Minibinder candidates against hydrogenase maturation protease from Metallosphaera

The target is hydrogenase maturation protease from Metallosphaera; the sequence shown may be one domain of it.

Target sequence: MRLIGVGNELHGDEGGRIVEDFGGLFIGPNLDAMDELMRDEDEVIVVDSAKSVRFLVLGLEEIYPGVLSYSELEEYLMRARMRGVKAKVTIVAFSRGHEGEARCFLTCLLSRRST

Starting binder, the first reference: MRLRELRRRAAEALALAIGEEPPESFSDGTSTKGYQRAYRKLLKAMAKAMSNPSDESVERIYRASRAVIRALR

Backbone model:
């Protein structure tokens, strides 16, 4: 399982950085790295800020325009869905003030593997 | 050790989120009673998963999140 945080740091969009507290990698806006990072993984968790929701967990099939703060990530993920990806992709989206919900979800994911 | 501290901090944050009144936010669908009920159920599913982490409890979070998505429509 790999945790990937995404966001445009230049525009203050660093919500995805929370993955670093869980041993994940914050790649900022650098989507060029995504294909390699997802290769040979059974699960990939992508974390980004949300635009219009407090907190959601999305499968790749549920991603929709306008949910994430970083629109290029939405476009990447929708193309990945059409292309087909071996990994199970989960998207964690949260708005300002709702980081705690995202941290709780990531903790649950890590704890299920520890037991 | 780090995971245990992360669990403690996450549990505290989740308890605060459950106790918060929903924000009186604008016209994006997050103020409807249907959305508020679905979102509260999502938070409760996460609280249960924190208490008993498993593939099943995580799957219940996914289902609750899909219900939130449906309530936004």
């Amino acid at each position: 399982m790999r945790l990937i945080g995404v966001g445009n740091e230049l525009h203050g969009d660093e919500g995805g950085r929370i993955v670093e507290d869980f041993g994940g990698l914050f790649i900022g806006p650098n989507l060029d790295a995504m294909d390699e990072l997802m290769r040979d993984e059974d699960e990939v968790i992508v974390v980004d800020s949300a635009k219009s929701v407090r907190f959601l967990v999305l499968g790749l099939e549920e991603i929709y325009p306008g949910v994430l703060s970083y629109s290029e990530l939405e476009e990447y993920l929708m193309r990945a869905r059409m292309r087909g990806v071996k990994a199970k992709v989960t998207i964690v989206a949260f708005s300002r003030g709702h980081e705690g919900e995202a941290r709780c979800f990531l903790t649950c994911l890590l704890s299920r593997r520890s037991t | 050790m780090r995971l245990r501290e992360l669990r403690r901090r996450a549990a505290e944050a989740l308890a605060l989120a459950i106790g918060e009144e929903p924000p009186e936010s604008f016209s994006d669908g997050t103020s409807t009673k249907g959305y508020q009920r679905a979102y509260r159920k999502l938070l409760k599913a996460m609280a249960k998963a924190m208490s008993n982490p498993s593939d099943e409890s995580v799957e219940r979070i996914y289902r609750a999140s899909r219900a939130v998505i449906r309530a936004l429509r």

Every structure and outcome here was computed, not measured, so each effect on binding is a prediction read from modelled poses.

1. The first candidate carried two swaps in the binder's second helix: tyrosine 39 to lysine and methionine 50 to tryptophan. In the reference, Tyr39 lay against target Arg54 and Phe55 and hydrogen-bonded to target Glu101, while Met50 sat against target Cys104, Thr107 and Cys108. The pair was predicted to be severely damaging, and the reference stayed. Neither new residue had a reliably modelled position, so there are no new contacts to interpret. Lysine does lose the aromatic ring that Tyr39 set against Phe55, which may have contributed, but the two swaps cannot be separated.

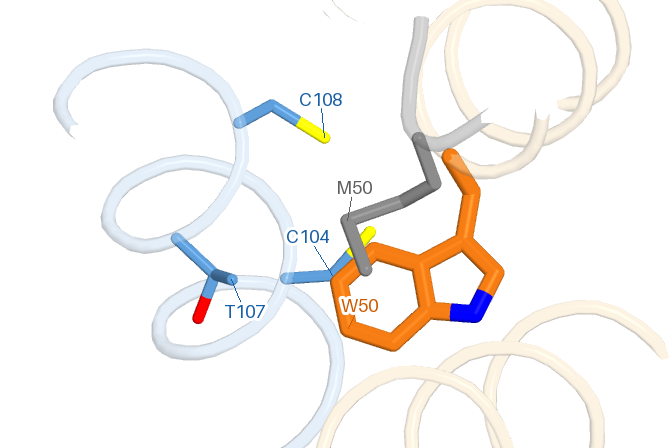
Close-up of methionine 50 to tryptophan near target Cys104, Thr107 and Cys108, with the old side chain in gray, the new one in orange and the target's residues in blue. Here and below, any dashes link polar atoms that lie close in one sampled model; the text goes by what most predictions agree on, which may be fewer bonds.

2. The next candidate combined alanine 17 to leucine in the first helix with leucine 42 to isoleucine and methionine 50 to glutamine in the second. Ala17 only grazed target Glu101, Leu42 rested on target Phe55, and Met50 had the contacts described above. This candidate ranked far lower and was dropped. Leu17 reached target Arg54, Ile42 kept Phe55, and Gln50 kept Cys104 and Cys108 but not Thr107. The whole pose shifted, and binder Leu6 and Arg7 lost their contacts with target Asp21, Phe22 and Thr107. Polar glutamine may suit this packed spot poorly, though the trio hides its share.

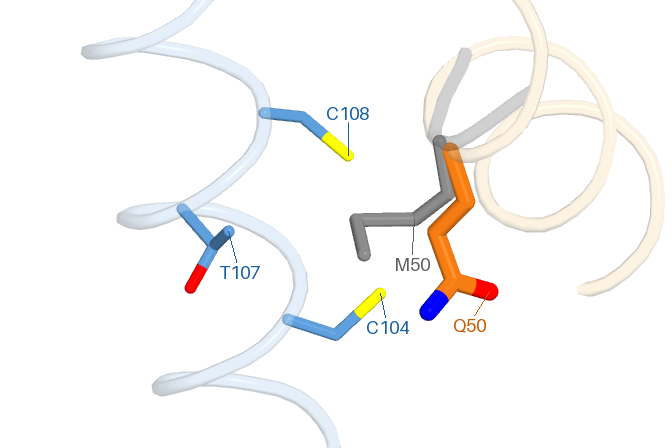
Close-up of methionine 50 to glutamine, with target Cys104, Thr107 and Cys108.

3. Three swaps came next: serine 54 to threonine in the loop before the third helix, and tyrosine 62 to lysine and arginine 66 to glutamine within that helix. Ser54 had only slight contact with target Arg112. Tyr62 packed against target Val57, Thr90 and Phe105 and hydrogen-bonded to Thr90, and Arg66 lay along target Glu62. Together they were predicted to boost binding, and all three were carried into the new reference. Lys62 formed a salt bridge with target Glu43, despite sitting near the like-charged target Lys88. Gln66 kept its packing on Glu62 and added a hydrogen bond to it. Elsewhere, binder Glu59 paired with Lys88. The new opposite-charge pairs are a likely part of the gain, but no single swap can be credited.

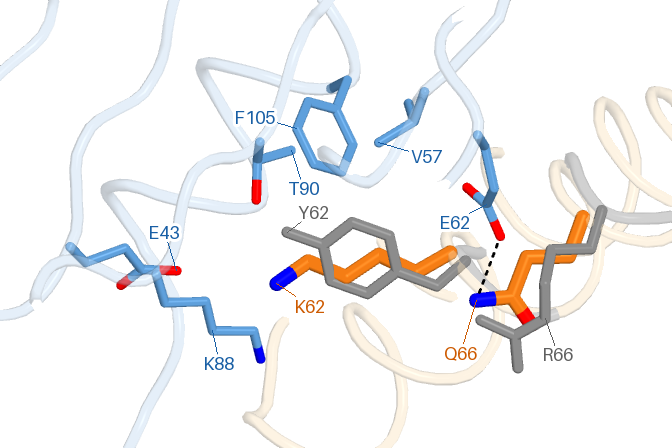
Close-up of tyrosine 62 to lysine and arginine 66 to glutamine, with target Glu43, Glu62, Lys88 and Thr90 among the residues drawn.

4. Two first-helix alanines were enlarged: alanine 10 to isoleucine and alanine 17 to phenylalanine. In the new reference Ala10 packed on target Cys104 and Ala17 on target Glu101. The candidate was predicted to bind worse, and the reference held. Neither larger side chain settled into steady contact with the target, and neighbouring Leu6 and Ala13 lost their contacts with target Phe22 and Gly100. The added bulk probably did not fit where small residues had sat close.

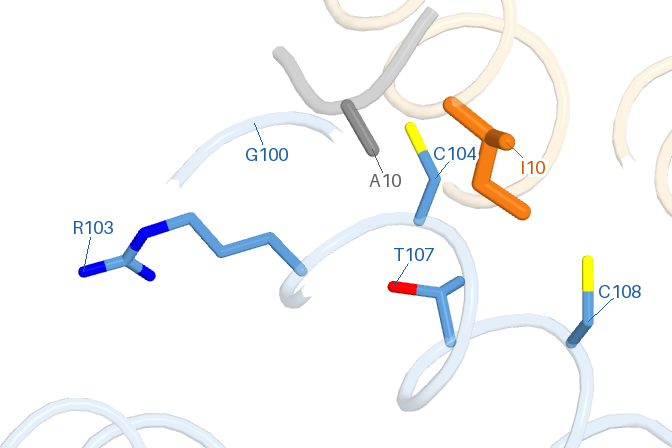
Close-up of alanine 10 to isoleucine, with target Gly100, Cys104, Thr107 and Cys108 among the residues drawn.

5. Two leucines became methionines: leucine 6 to methionine in the first helix and leucine 72 to methionine near the end of the third. Leu6 packed on target Phe22; Leu72 made only marginal contact with target Val53, Leu56 and Tyr64. The pair was predicted to be tolerated, with no real change, and was not carried forward. Met6 touched both Asp21 and Phe22, and Met72 packed on Val53. Similar size and greasiness probably explain the near-even result.

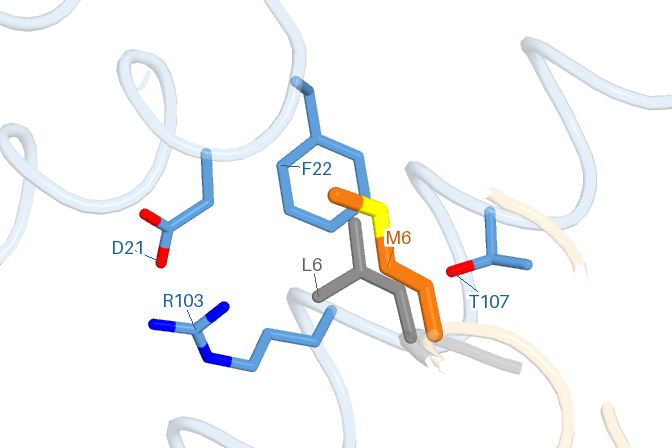
Close-up of leucine 6 to methionine, with target Asp21, Phe22 and Thr107 among the residues drawn.

6. This candidate joined alanine 10 to serine, methionine 50 to leucine and serine 65 to asparagine, one swap in each helix. Ala10 packed on target Cys104, Met50 on Cys104 and Cys108, and Ser65 on target Val57, with its side chain hydrogen-bonded to that residue's backbone. Predicted binding stayed about level, so the reference was kept. Ser10 and Asn65 preserved the old contacts, and Leu50 reached Thr107 as well as both cysteines. Against that, the Glu59 salt bridge with target Lys88 disappeared. The replacements are close in size or polarity to the originals, which fits the small effect.

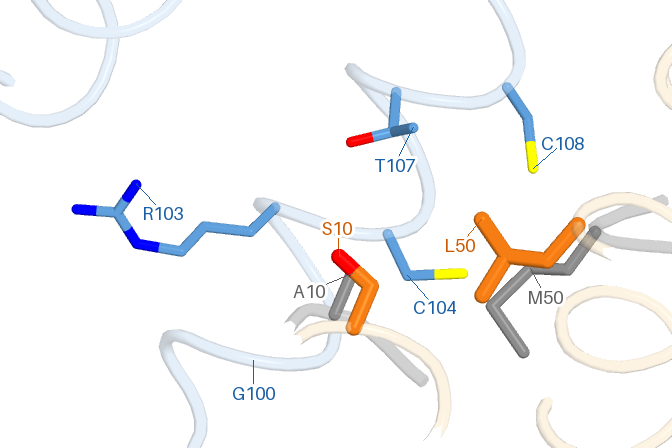
Close-up of methionine 50 to leucine and alanine 10 to serine, with target Cys104, Thr107 and Cys108 among the residues drawn.

7. Arginine 7 to isoleucine in the first helix was paired with threonine 54 to valine in the loop. Arg7 packed on target Thr107, and Thr54 lightly brushed target Arg112, Arg113 and Thr115. The candidate ranked lower and was set aside. Ile7 still packed on Thr107, and Val54 still skimmed the two arginines. Nearby, Asp55 lost its backbone hydrogen bond with Arg113, and Val58 its packing on Cys108. Both swaps removed polar groups, a possible cause, but the direct contacts hardly changed and do not explain the drop.

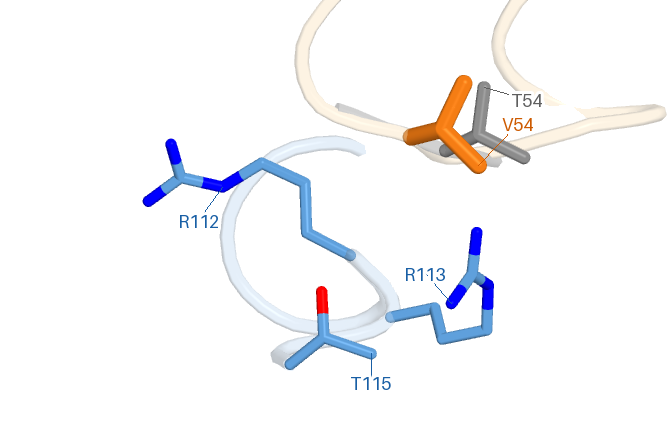
Close-up of threonine 54 to valine, with target Arg112, Arg113 and Thr115.

8. Alanine 17 to tyrosine in the first helix came with isoleucine 61 to valine in the third. Ala17 packed on target Glu101 and Ile61 on target Phe105. The outcome was neutral: the candidate was predicted to bind about as well as the reference, which remained in place. Tyr17 kept Glu101 and its side chain hydrogen-bonded to the backbone of target Gly97, while Val61 stayed on Phe105. Ala13 lost its packing on Gly100. Tyrosine's polar hydroxyl may help a large ring to be accepted here.

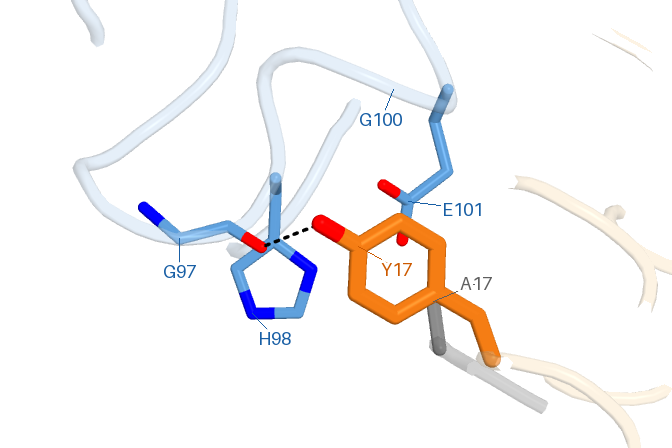
Close-up of alanine 17 to tyrosine, with target Gly97, His98, Gly100 and Glu101.

9. Two aliphatic residues exchanged shape: leucine 42 to isoleucine in the second helix and isoleucine 69 to leucine in the third. Leu42 packed on target Phe55, and Ile69 on target Leu56, Leu58 and Glu62. The swaps were predicted to diminish binding and were discarded. Yet Ile42 kept Phe55, Leu69 kept its old partners and added Tyr64, and Tyr35 gained packing on Val53 and Arg54. The listed contacts do not account for the loss.

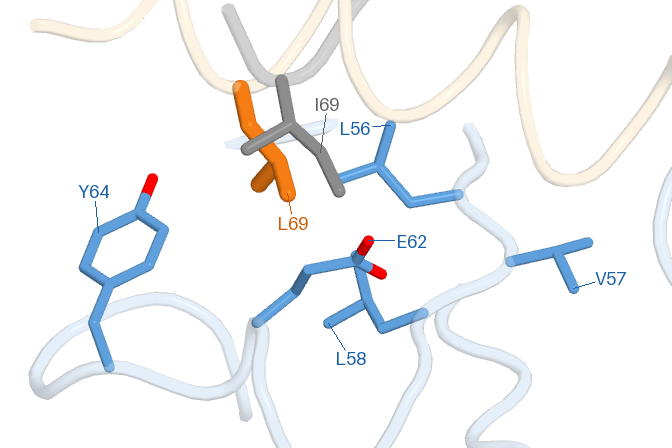
Close-up of isoleucine 69 to leucine, with target Leu56, Leu58, Glu62 and Tyr64 among the residues drawn.

10. Isoleucine 69 to leucine returned, now beside glutamine 66 to arginine, one helical turn away. Gln66 packed on and hydrogen-bonded to target Glu62, and Ile69 had the contacts just described. The combination was predicted to be tolerated, ranking level with the reference, which did not change. Arg66 exchanged the hydrogen bond for a salt bridge to Glu62. Leu69 kept Glu62 and gained Tyr64 but lost Leu56 and Leu58. Arginine's charge suits Glu62, which may have offset the lost packing.

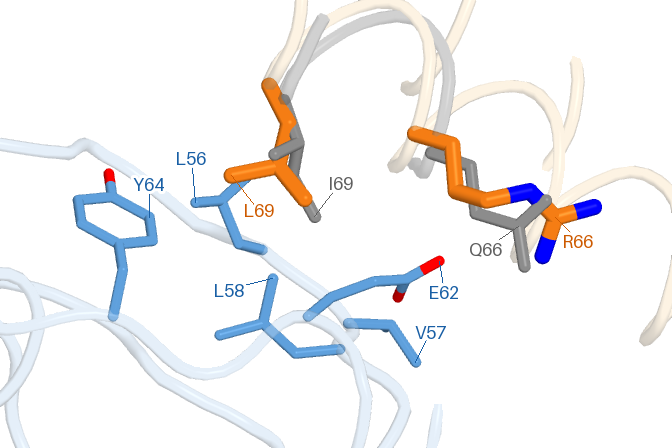
Close-up of isoleucine 69 to leucine and glutamine 66 to arginine, with target Leu56, Leu58, Glu62 and Tyr64 among the residues drawn.

11. Alanine 49 to phenylalanine in the second helix was tried with glutamine 66 to lysine in the third. Ala49 packed on target Cys108; Gln66 had its packing and hydrogen bond with target Glu62. Predicted binding fell sharply, and the reference stood. Phe49 touched Phe105, Cys108 and Leu109, and Lys66 still lay on Glu62 but formed no listed salt bridge. The pose moved, costing Met46 its contact with Glu101 and Pro53 its backbone hydrogen bond with Arg113. Phenylalanine's bulk in place of a small alanine is a plausible reason for the shift.

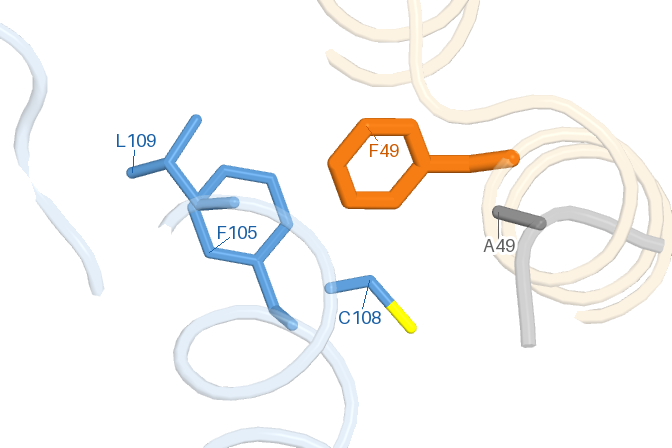
Close-up of alanine 49 to phenylalanine, with target Phe105, Cys108 and Leu109.

12. The following candidate had alanine 13 to valine in the first helix and leucine 42 to methionine in the second. Ala13 packed on target Gly100 and Leu42 on target Phe55. It ranked about even with the reference, and neither swap was adopted. Val13 and Met42 held the same partners, although Ala17 lost Glu101 and Met46 lost Cys104. Both replacements stay nonpolar, consistent with so little change.

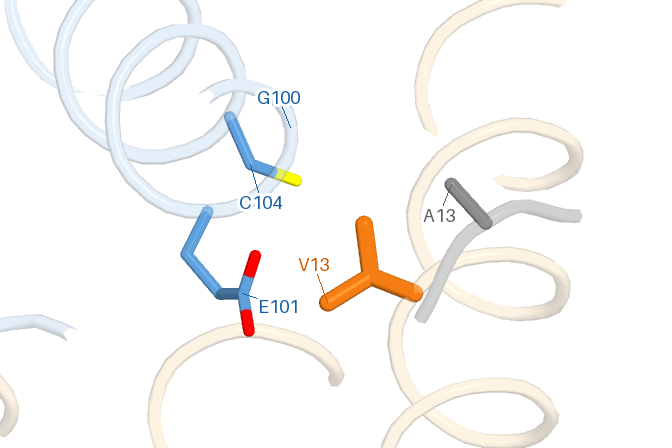
Close-up of alanine 13 to valine, with the old binder laid onto the new pose and target Gly100, Glu101 and Cys104 drawn.

13. Glutamate 21 to lysine and proline 22 to leucine, both in the loop after the first helix, joined leucine 42 to tyrosine. Glu21 used its backbone to hydrogen-bond with target Arg54, Pro22 barely met that same arginine, and Leu42 packed on target Phe55. The trio was predicted to be badly damaging and went no further. Lys21 held no steady contact, while Leu22 packed on Arg54. Tyr42 stayed on Phe55 and its side chain hydrogen-bonded to that residue's backbone, but Tyr39 lost Phe55. Placing lysine's positive charge near Arg54 may have hurt, though the swaps were not separated.

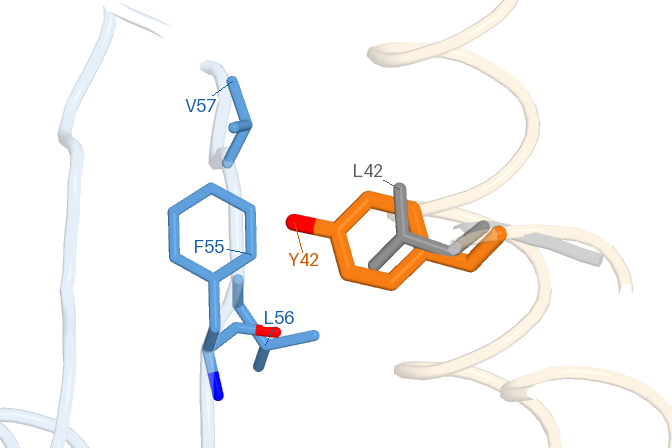
Close-up of leucine 42 to tyrosine, with target Phe55, Leu56 and Val57.

14. Leucine 14 to phenylalanine in the first helix accompanied valine 58 to isoleucine in the third. Leu14 made faint contact with target Cys104; Val58 packed on target Phe105, Cys108, Leu109 and Arg112. No meaningful difference in binding was predicted, and the reference continued unchanged. Phe14 packed on Glu101 and Cys104, and Ile58 kept all of Val58's partners, while Ala17 lost Glu101. The extra nonpolar bulk was apparently accommodated, without a clear benefit.

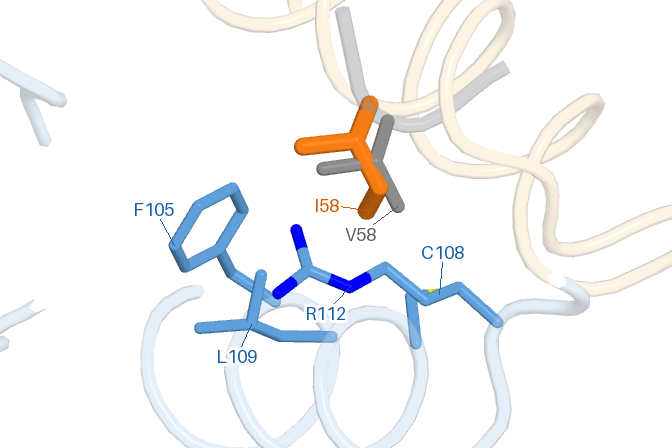
Close-up of valine 58 to isoleucine, with target Phe105, Cys108, Leu109 and Arg112.

15. Arginine 7 to tyrosine and glutamate 20 to threonine in the first helix came with leucine 42 to glycine in the second. Arg7 packed on target Thr107, Glu20 hydrogen-bonded to target His98, and Leu42 packed on target Phe55. The candidate was predicted to bind worse, so the reference survived. None of the new residues held a steady contact, and Tyr39 and Met46 lost packing on Phe55 and Phe105. Glycine has no side chain with which to cover Phe55, a likely part of the loss.

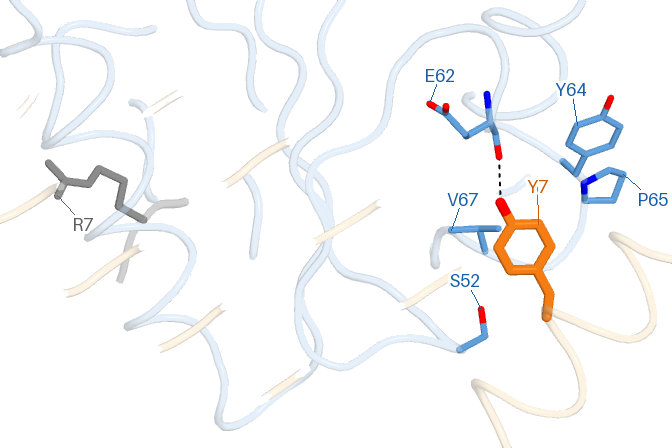
Close-up of arginine 7 to tyrosine, with the old binder laid onto the new pose and target Ser52, Glu62 and Tyr64 among the residues drawn.

16. Arginine 7 to lysine was paired with threonine 54 to tyrosine. Arg7 packed on target Thr107, and Thr54 lightly touched target Arg112, Arg113 and Thr115. This candidate, too, ranked below the reference and was rejected. Lys7 kept both the positive charge and Thr107, and Tyr54 packed on Arg113 and Thr115, but Val58 lost Cys108. Since the swapped residues kept or gained contact, the reason remains unclear.

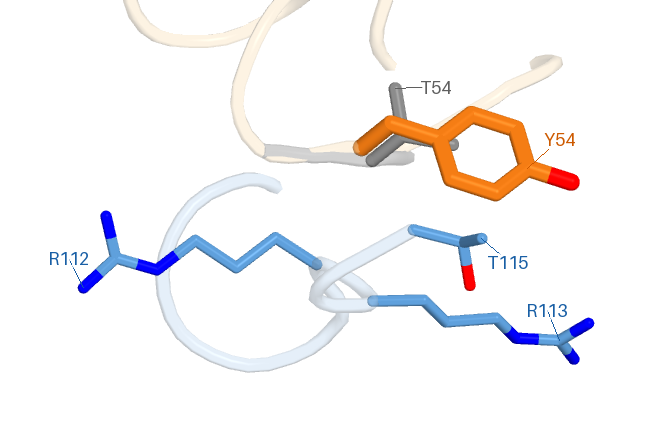
Close-up of threonine 54 to tyrosine, with target Arg112, Arg113 and Thr115.

17. Leucine 14 to isoleucine was combined with methionine 50 to leucine. Leu14 barely reached target Cys104, and Met50 packed on Cys104 and Cys108. The pair was predicted to be advantageous, and both swaps entered the reference. Ile14 now packed on Cys104, while Leu50 packed on Thr107 and Cys108. Glu21 also formed a salt bridge with target Arg54, though Ala49 lost Cys108. Better nonpolar packing across the first two helices may explain the gain, but the swaps were not tested singly.

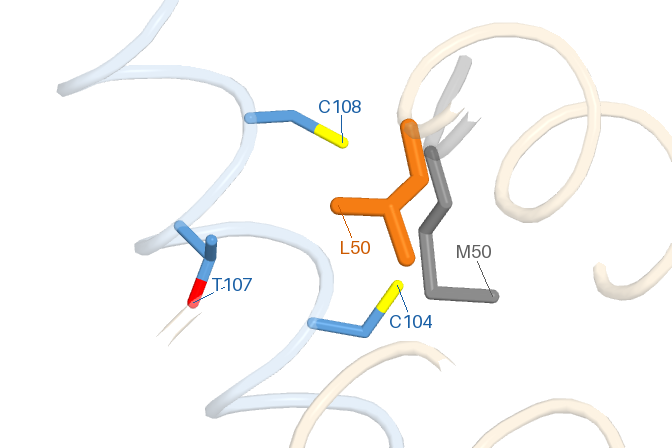
Close-up of methionine 50 to leucine, with target Cys104, Thr107 and Cys108.

The last reference is the best design overall, predicted to bind far better than the start. It carries Ile14, Leu50, Thr54, Lys62 and Gln66.

Final binder: MRLRELRRRAAEAIALAIGEEPPESFSDGTSTKGYQRAYRKLLKAMAKALSNPTDESVERIKRASQAVIRALR

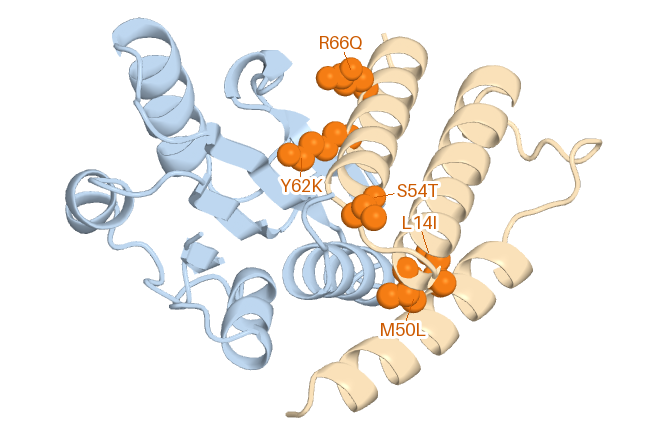
The whole final complex, with the target in pale blue, the binder in pale orange and the side chains that differ from the start as orange spheres.

What this target wants from a binder

The predictions favor a nonpolar core with charged and polar residues around it. Against target Cys104, Thr107 and Cys108, position 50 should be a mid-sized nonpolar residue, with leucine the best supported; tryptophan and glutamine appeared only in much weaker candidates. Isoleucine suits position 14. At position 42, facing Phe55, leucine or methionine is the safer choice, since isoleucine, tyrosine and glycine all came in losing combinations.

Size needs care in the first two helices. Keep 10 and 49 small; valine was accepted at 13. At 17, alanine and tyrosine held up, while leucine and phenylalanine came with losses.

In the third helix, position 66 should engage Glu62, through glutamine or arginine. Lys62 arrived with a gain, but the final model shows it near Lys88 without the earlier Glu43 salt bridge, so its value is uncertain. Glu59 facing Lys88, Asp55 facing Arg112 and Glu21 facing Arg54 are sensible charge pairs to keep. Positions 58, 61 and 69 need nonpolar side chains, and serine or asparagine can serve at 65.

Arg7 and Thr54 are best left alone: every replacement tried came in a weaker candidate, though always with other swaps, so the blame is shared. Tyr39, which bridges Phe55 and Glu101, also deserves caution.